# Reading a minibinder's interface with a fungal HMG box

Our starting design is a helical minibinder of 92 residues, set against an HMG box domain-containing protein from fungi.

The target: MPKDETKRPRDRKKKDPNAPKRAMSAYMFFANEQRETVREENPGIAFGQVGKVLGEKWRALTTEEKAPYEKMAQDDKKRYEADKAKYNGTV

The starting binder: SAEMRRLMRLLDRSPEMRMLFLELIDAIADRDPDKEREVAEEAREKAKDPELLRLMERYLGRLRARVERAARLGTHSADAAFEEAFEGYDPQ

A model of the two together, with the target as the first chain:
């Protein structure tokens, strides 16, 4: 039955561009902010070594210095939960 | 290790897969299997290179085993686990 194309979308719900983006952790917010700086300070640095440097920088932060990133993560989790409820509930 | 270097080289060529890889490490470090499953599903859908996907899964399996062991011993910390994910990397 080559006339029916509508039976293909069973996989598309997992690829739905309207699905809410996952919440990011405090470390991920930090890493995203610092990635460019690490690359500028270390031209040609490999991806794995960028991760190593970022981990070292994160460990060196005090609790107070981590607090803004932890707030960003907390807010993003609230955003994600609201978006997910709207996505699942608004039909 | 040669496998680690190859994985990192392939990730350098794919910004989208780099982000998914980091999200997977983050989910494993947080011991969040639902998030890990969601990100892994997206990675499988978006991966254009089966070798990259195989290398990612192999690396993440080892990381997961280390995190699970640390949890059993009562020594697990999400911050430490994420930092340690790259500790064995040698870019030689």
């Amino acid at each position: 039955m080559p006339k029916d194309e509508t039976k293909r979308p069973r996989d598309r719900k997992k690829k739905d561009p309207n699905a809410p983006k996952r919440a990011m952790s405090a470390y991920m917010f930090f890493a995203n902010e610092q990635r460019e700086t690490v690359r500028e300070e270390n031209p040609g640095i490999a991806f794995g070594q960028v991760g190593k440097v970022l981990g070292e920088k994160w460990r060196a932060l005090t609790t107070e210095e981590k607090a803004p990133y932890e707030k960003m993560a907390q807010d993003d989790k609230k955003r994600y939960e609201a978006d997910k409820a709207k996505y699942n509930g608004t039909v | 290790s040669a496998e680690m270097r190859r994985l990192m080289r392939l990730l350098d060529r794919s910004p989208e897969m780099r982000m998914l890889f980091l999200e997977l490490i983050d989910a494993i470090a947080d011991r969040d299997p639902d998030k890990e499953r969601e990100v892994a599903e997206e990675a499988r859908e978006k991966a254009k290179d089966p070798e990259l996907l195989r290398l990612m899964e192999r690396y993440l399996g080892r990381l997961r085993a280390r995190v699970e062991r640390a949890a059993r011993l009562g020594t697990h910390s999400a911050d430490a686990a994420f930092e340690e994910a790259f500790e064995g990397y040698d870019p030689q």

How does it sit? Binder helices 1 and 2 gather around the target's Phe47 and Met28. Helices 2 and 3 meet a basic target loop that includes Arg22, while helix 5 lies along the target helix running from Gly48 to Arg59. Every structure here is a prediction, and every verdict on binding is computed from those structures, with nothing measured.

Each step makes one or more swaps in the working design, the best binder so far.

## 1. E23W

The binder's Glu23, on helix 2, forms a salt bridge with the target's Arg22. Is the E23W variant predicted to be the better binder?

No, it is predicted to be far worse, and no reliable pose emerges. Tryptophan removes the charge and adds bulk, and either could be responsible.

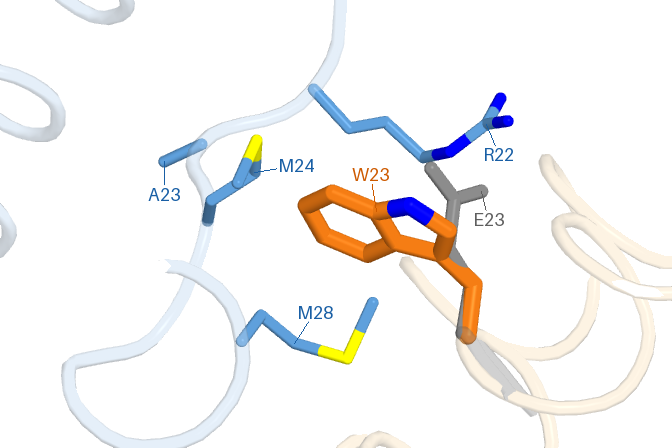
E23W laid onto the earlier pose, with the old side chain gray, the new one orange, and target residues Arg22, Ala23, Met24 and Met28 blue. Each close-up shows one of several predicted models, with close polar atoms joined by dashes; some don't hold up in repeat predictions, and the text doesn't count them.

## 2. F82N

On helix 5, the binder's Phe82 rests against the target's Tyr27. After F82N, does the binder attach better than before?

No, it is modelled as attaching far less well, and its placement becomes uncertain. A small, polar asparagine probably cannot replace the broad face of an aromatic ring.

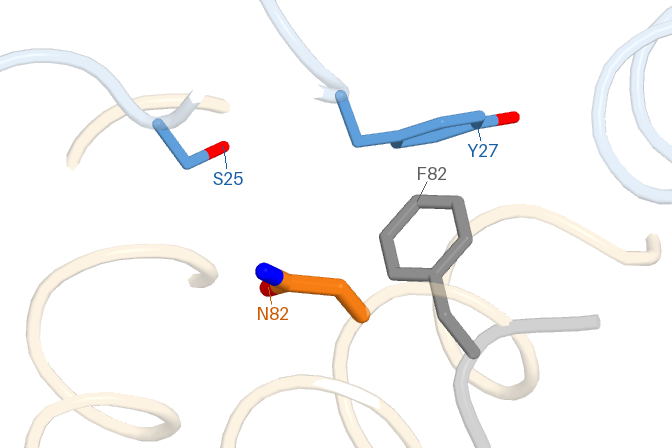
F82N beside the target's Ser25 and Tyr27.

## 3. L20P, E38V, V39L and E42Q

These binder positions surround the target's Arg22: Leu20 and Glu38 graze it, Val39 leans on it, and Glu42 pairs with its charge. Should we expect L20P, E38V, V39L and E42Q together to boost binding?

No, expect a steep decline, with no dependable pose. Proline may disturb helix 2, and glutamine gives up a salt bridge, but this step cannot separate the causes.

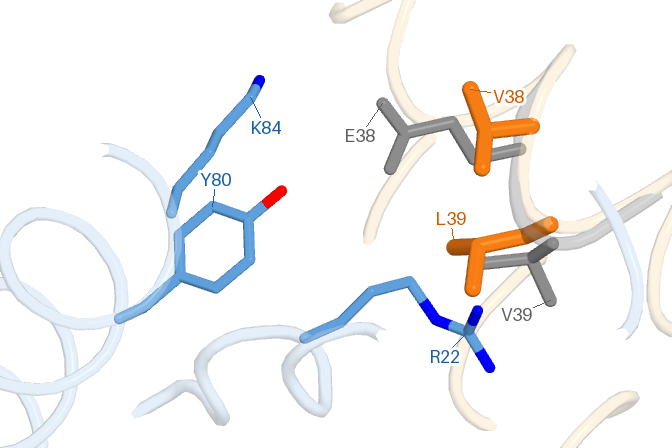
E38V and V39L laid onto the earlier pose, near the target's Arg22, Tyr80 and Lys84.

## 4. K35E

From helix 3, the binder's Lys35 makes a hydrogen bond to the backbone of the target's Ala23. How does K35E fare against the working design?

It fares far worse in the prediction, which leaves its position unresolved. Lysine can donate a hydrogen bond to a backbone carbonyl and glutamate ordinarily cannot, so an anchor is probably lost.

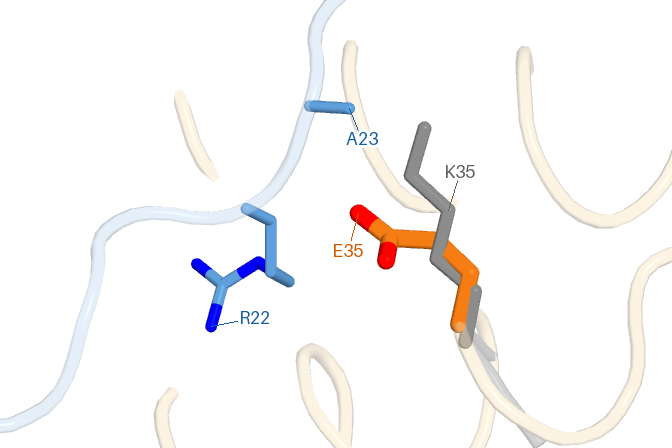
K35E overlaid on the earlier pose, with the target's Arg22 and Ala23.

## 5. V39D

The binder's Val39, also on helix 3, presses against the target's Arg22. Is V39D, which puts an acid beside that arginine, predicted to be the better binder?

No, it is predicted to be much worse, with no trustworthy pose. Arginine has a hydrocarbon stem as well as a charged tip, and this spot may need nonpolar contact.

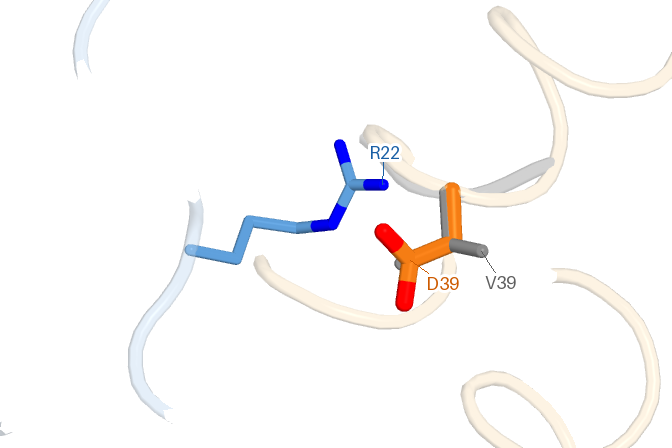
V39D set onto the earlier pose beside the target's Arg22.

## 6. E42Q

A turn further along, the binder's Glu42 forms a salt bridge with the target's Arg22. With E42Q alone, does the binder attach better?

No, predicted attachment is far weaker, and the pose is uncertain. Glutamine keeps nearly the same shape, so the charge seems to be what matters. This swap could have been enough to sink step 3, though that does not clear its companions.

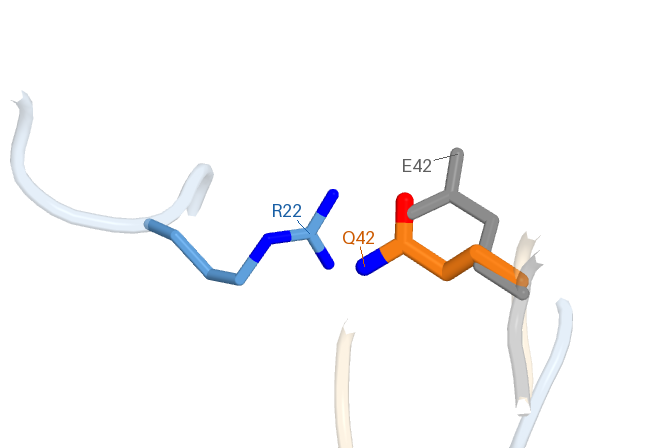
E42Q superimposed on the earlier pose, with the target's Arg22.

## 7. L22Y

The binder's Leu22, on helix 2, nestles against the target's Met28 and Phe47. Should we expect L22Y to boost binding?

No, expect a large decline. There are no reliable new contacts to inspect, but tyrosine may be too large or too polar for this niche. The starting design remains our working design.

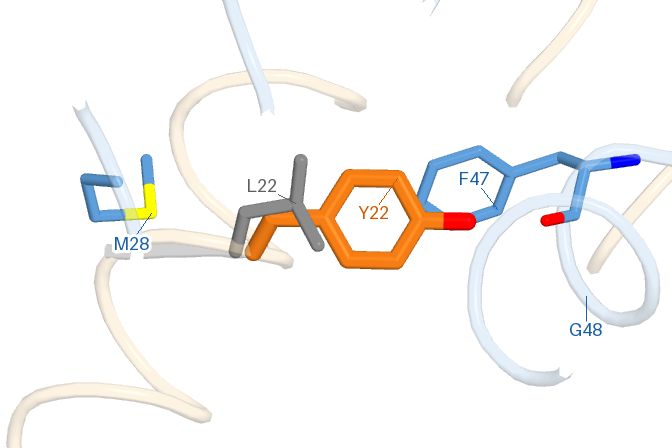
L22Y laid onto the earlier pose among the target's Met28, Phe47 and Gly48.

## 8. F82Y

Return to the binder's Phe82 and its contact with the target's Tyr27. How does F82Y, which adds only a hydroxyl, fare?

It is predicted to fare far better, and F82Y joins the working design. The new tyrosine keeps that contact and also reaches the target's Trp58. Together with F82N, this suggests that a polar group is welcome here provided the ring stays.

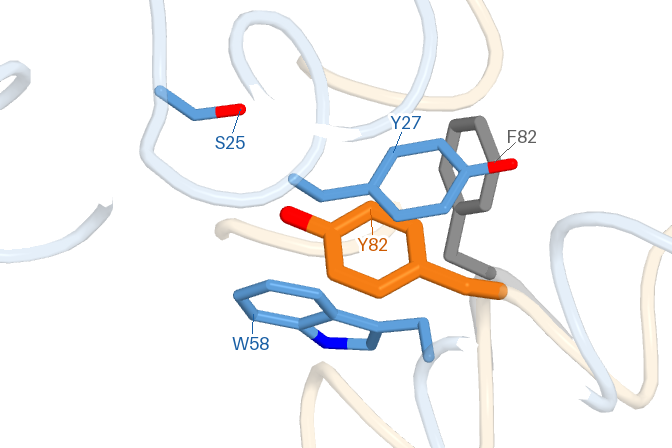
F82Y with the target's Ser25, Tyr27 and Trp58.

## 9. E38I, E45R, D79L and E87P

The binder's Glu38 now pairs with the target's Arg22, and its Asp79 bonds with the target's Trp58 and Lys66. Binder Glu45 skims the target's basic loop, and binder Glu87 skims target Lys52. Is a variant with E38I, E45R, D79L and E87P predicted to bind better?

No, it is predicted to be far worse and cannot be placed with confidence. Stripping four acids from a binder facing so basic a target is a plausible cause, though no single swap can be blamed.

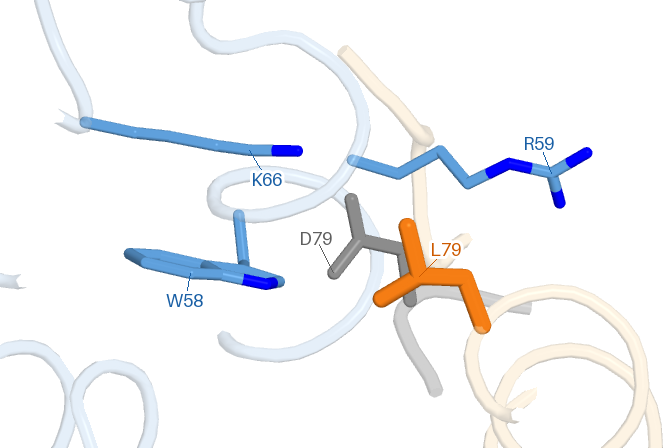
D79L overlaid on the earlier pose, near the target's Trp58, Arg59 and Lys66.

## 10. E23R

The binder's Glu23 still holds its salt bridge to the target's Arg22. After E23R, does the binder attach better?

No, it is computed to attach far less well. The new arginine only brushes the target's Met28, and the binder's Val39 and Glu42 also lose their hold on target Arg22. Since tryptophan did poorly too, an acid here probably helps secure the whole cluster.

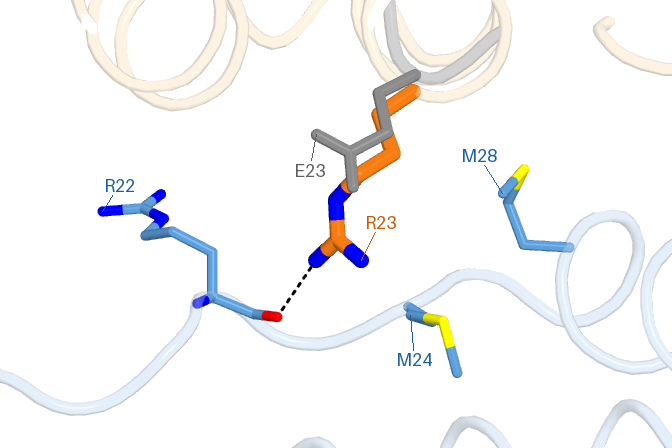
E23R with the target's Arg22, Met24 and Met28.

## 11. V39R

Consider again the binder's Val39, lying against the target's Arg22. Should we expect V39R to boost binding?

No, expect a sharp decline, without a credible pose. Both charges have now done badly here, which points to a need for a compact, nonpolar side chain.

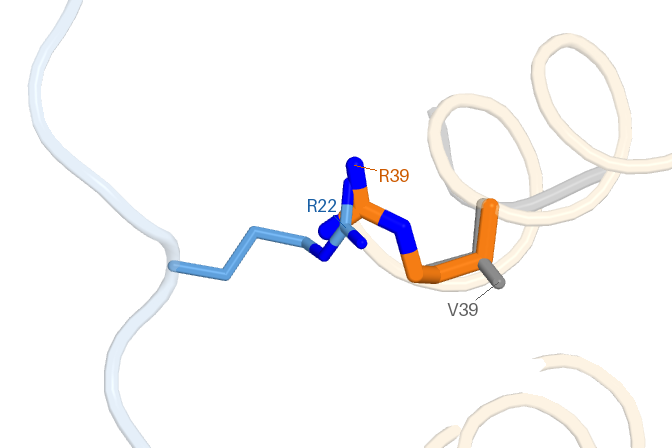
V39R placed on the earlier pose next to the target's Arg22.

## 12. E45K

The binder's Glu45, on helix 3, makes only glancing contact with the target's Arg10, Lys13 and Lys14. How does E45K fare?

It is predicted to fare worse, though less drastically than the earlier losers. The lysine just grazes the target's Lys14 and Lys15. Charges act at a distance, so repulsion from this basic stretch is a likely reason.

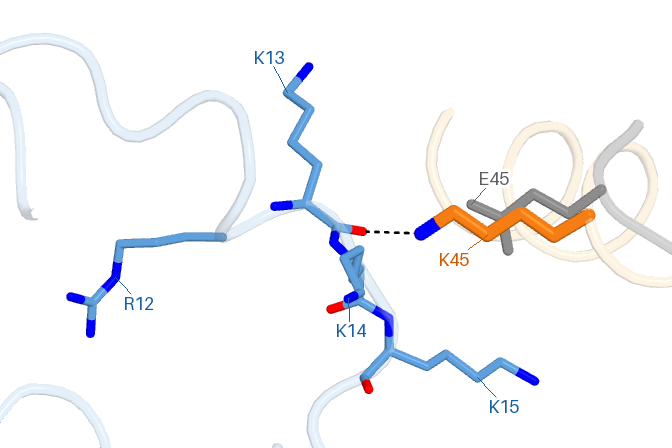
E45K near the target's Arg12, Lys13, Lys14 and Lys15.

## 13. R18Q

On helix 2, the binder's Arg18 lies against the target's Phe47. Is R18Q predicted to be the better binder?

Yes, it is predicted to be far better, and we carry it forward. Glutamine keeps that contact and adds a hydrogen bond to the target's Arg39. The binder's Asp12, Met19 and Glu23 gain contact with the target's Ala46, Arg35 and Met28 respectively, while its Lys35 slips off target Arg22. Removing a positive charge near the target's arginines probably lets helix 2 settle closer.

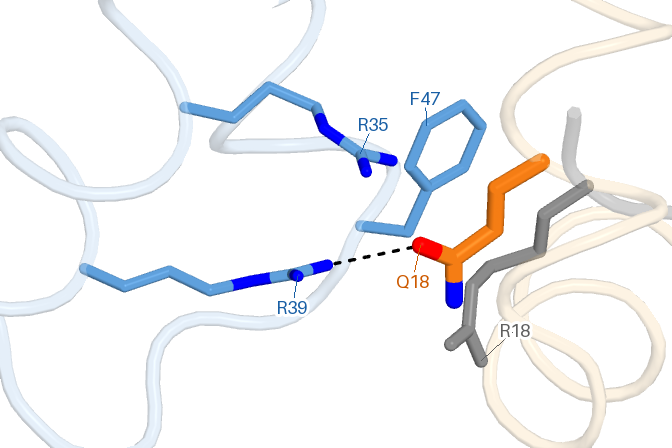
R18Q with the target's Arg35, Arg39 and Phe47.

## 14. F21Y

The binder's Phe21, on the same helix, also touches the target's Phe47. After F21Y, does the binder attach better?

No, predicted attachment is about as before, so the working design stands. Tyrosine makes the same contact, and elsewhere the binder's Glu83 settles against the target's Arg59. The hydroxyl appears to be tolerated without finding a partner.

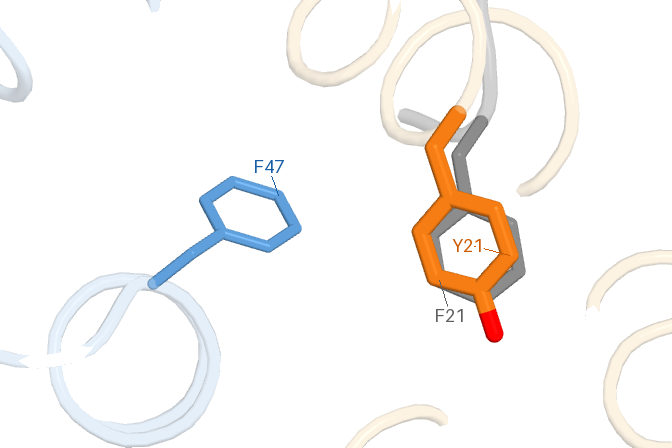
F21Y beside the target's Phe47.

## 15. P15E, F21Y, D30R and E38I

At opposite ends of helix 2, the binder's Pro15 and Asp30 lightly touch the target's Arg35 and Ser25 respectively. Its Phe21 meets target Phe47, and its Glu38 pairs with target Arg22. Should we expect P15E, F21Y, D30R and E38I to boost binding?

Yes, a boost is predicted, and all four enter the working design. The binder's Glu15 forms salt bridges with target Arg35 and Arg39, its Arg30 rests on target Ser25, and its Tyr21 stays on target Phe47. Binder Ile38 scarcely reaches target Arg22, but binder Lys35 regains contact there. The new salt bridges are a tempting explanation, yet only F21Y has been tried alone, so the credit belongs to the group.

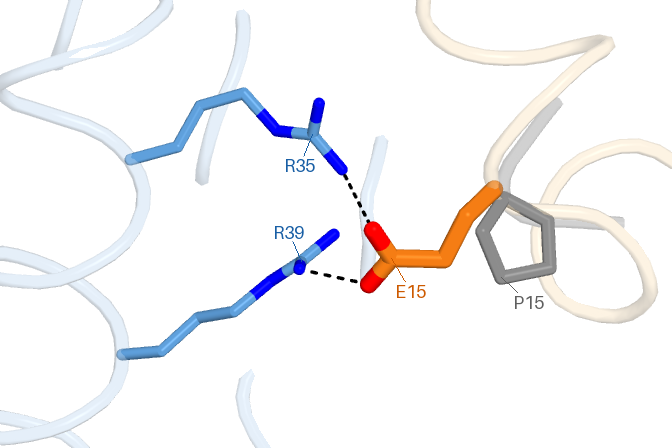
P15E with the target's Arg35 and Arg39.

## 16. L11K

From helix 1, the binder's Leu11 leans on the target's Phe47. How does L11K fare?

It fares far worse in the prediction. Lysine finds no lasting contact, the binder's Met8 leaves target Phe47, and its Asp12 loses both target Ala46 and the backbone of Phe47. Leucine's hydrophobic contact seems to hold this helix against the target.

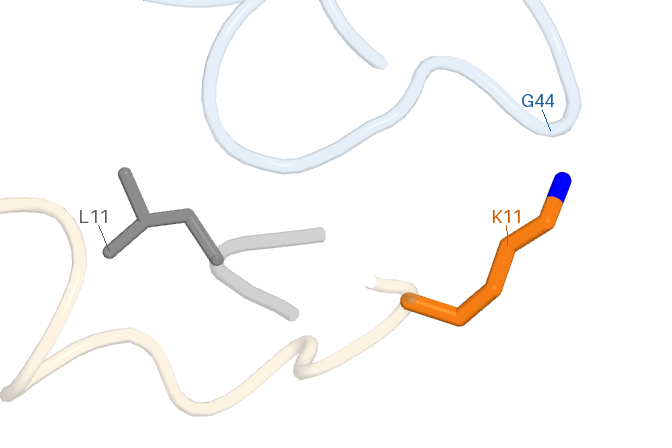
L11K near the target's Gly44, with the old binder laid onto the new pose.

## 17. M8F, M19E, D79A and F86L

The binder's Met8 covers target Phe47 and Gly48, its Met19 touches target Arg35, and its Asp79 bonds with target Trp58 and Lys66. Its Phe86 spreads over target Phe47, Gly48, Gly51 and Lys52. Is a variant with M8F, M19E, D79A and F86L predicted to bind better?

No, it is predicted to be far worse, with a pose too uncertain to read. Alanine cannot make aspartate's polar bonds, and leucine may cover the glycines less well than a flat ring, but each swap's share is unknown.

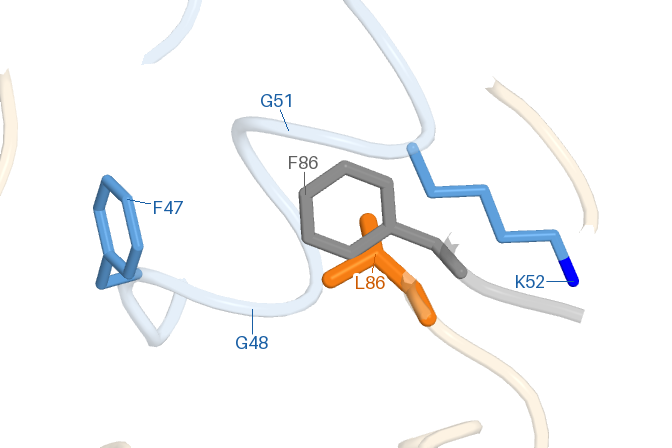
F86L with the target's Phe47, Gly48, Gly51 and Lys52.

## 18. L11W, E23Y, E45W and F86Y

The binder's Leu11 and Phe86 both touch the target's Phe47, while its Glu23 and Glu45 pair with the target's Arg22 and Lys15 respectively. After L11W, E23Y, E45W and F86Y, does the binder attach better?

No, it is modelled as attaching far less well. Every new ring touches the target, but those salt bridges vanish, and the binder's Tyr86 and Met8 miss target Phe47. Lost charge pairing and crowding may both contribute.

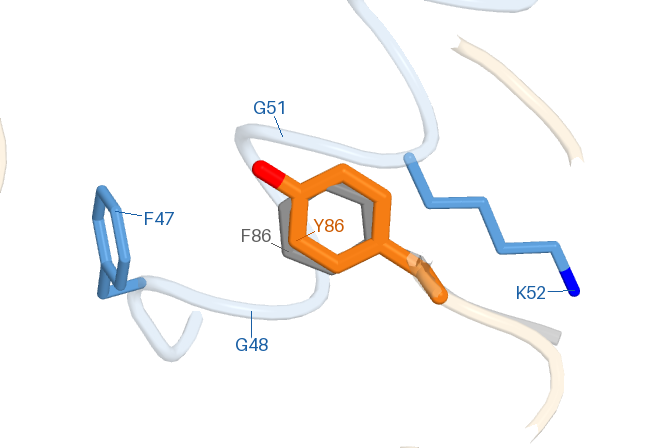
F86Y with the target's Phe47, Gly48, Gly51 and Lys52.

## What does this target want?

The best of the series is the working design from step 15, predicted to bind far better than the start, with a confidently modelled interface. It carries P15E, R18Q, F21Y, D30R, E38I and F82Y.

Its sequence: SAEMRRLMRLLDRSEEMQMLYLELIDAIARRDPDKERIVAEEAREKAKDPELLRLMERYLGRLRARVERAARLGTHSADAAYEEAFEGYDPQ

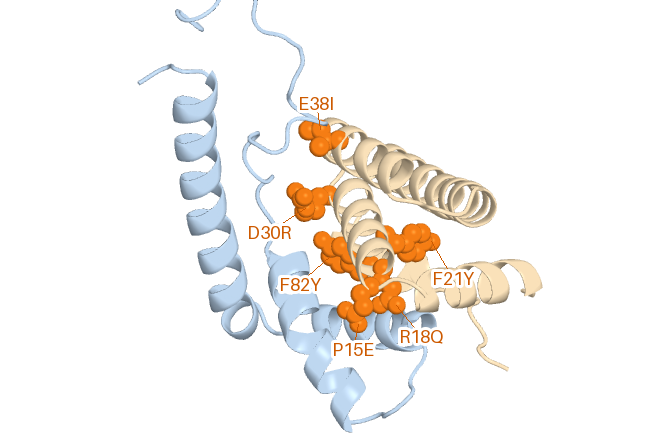
The whole final complex, with the target pale blue, the binder pale orange, and side chains that differ from the start as orange spheres.

Around the target's Phe47, the predictions favor a hydrophobic collar that includes the binder's Leu11 and Leu22, with either phenylalanine or tyrosine at position 21. At the target's Arg22, they favor acids at binder positions 23 and 42 and a compact valine at 39, with the binder's Lys35 holding the neighboring backbone. Facing the target's Arg35 and Arg39, they prefer neutral glutamine at binder position 18, and perhaps an acid at 15.

On helix 5, they favor the binder's Tyr82 against the target's Tyr27 and Trp58. The binder's Asp79 and Phe86 look worth keeping too, although they were changed only alongside other swaps.

And what should we avoid? The predictions disfavor removing the acids at binder positions 23 and 42, putting either charge at 39, reversing the charge at 35 or 45, placing lysine at 11 or tyrosine at 22, and giving up the ring at 82.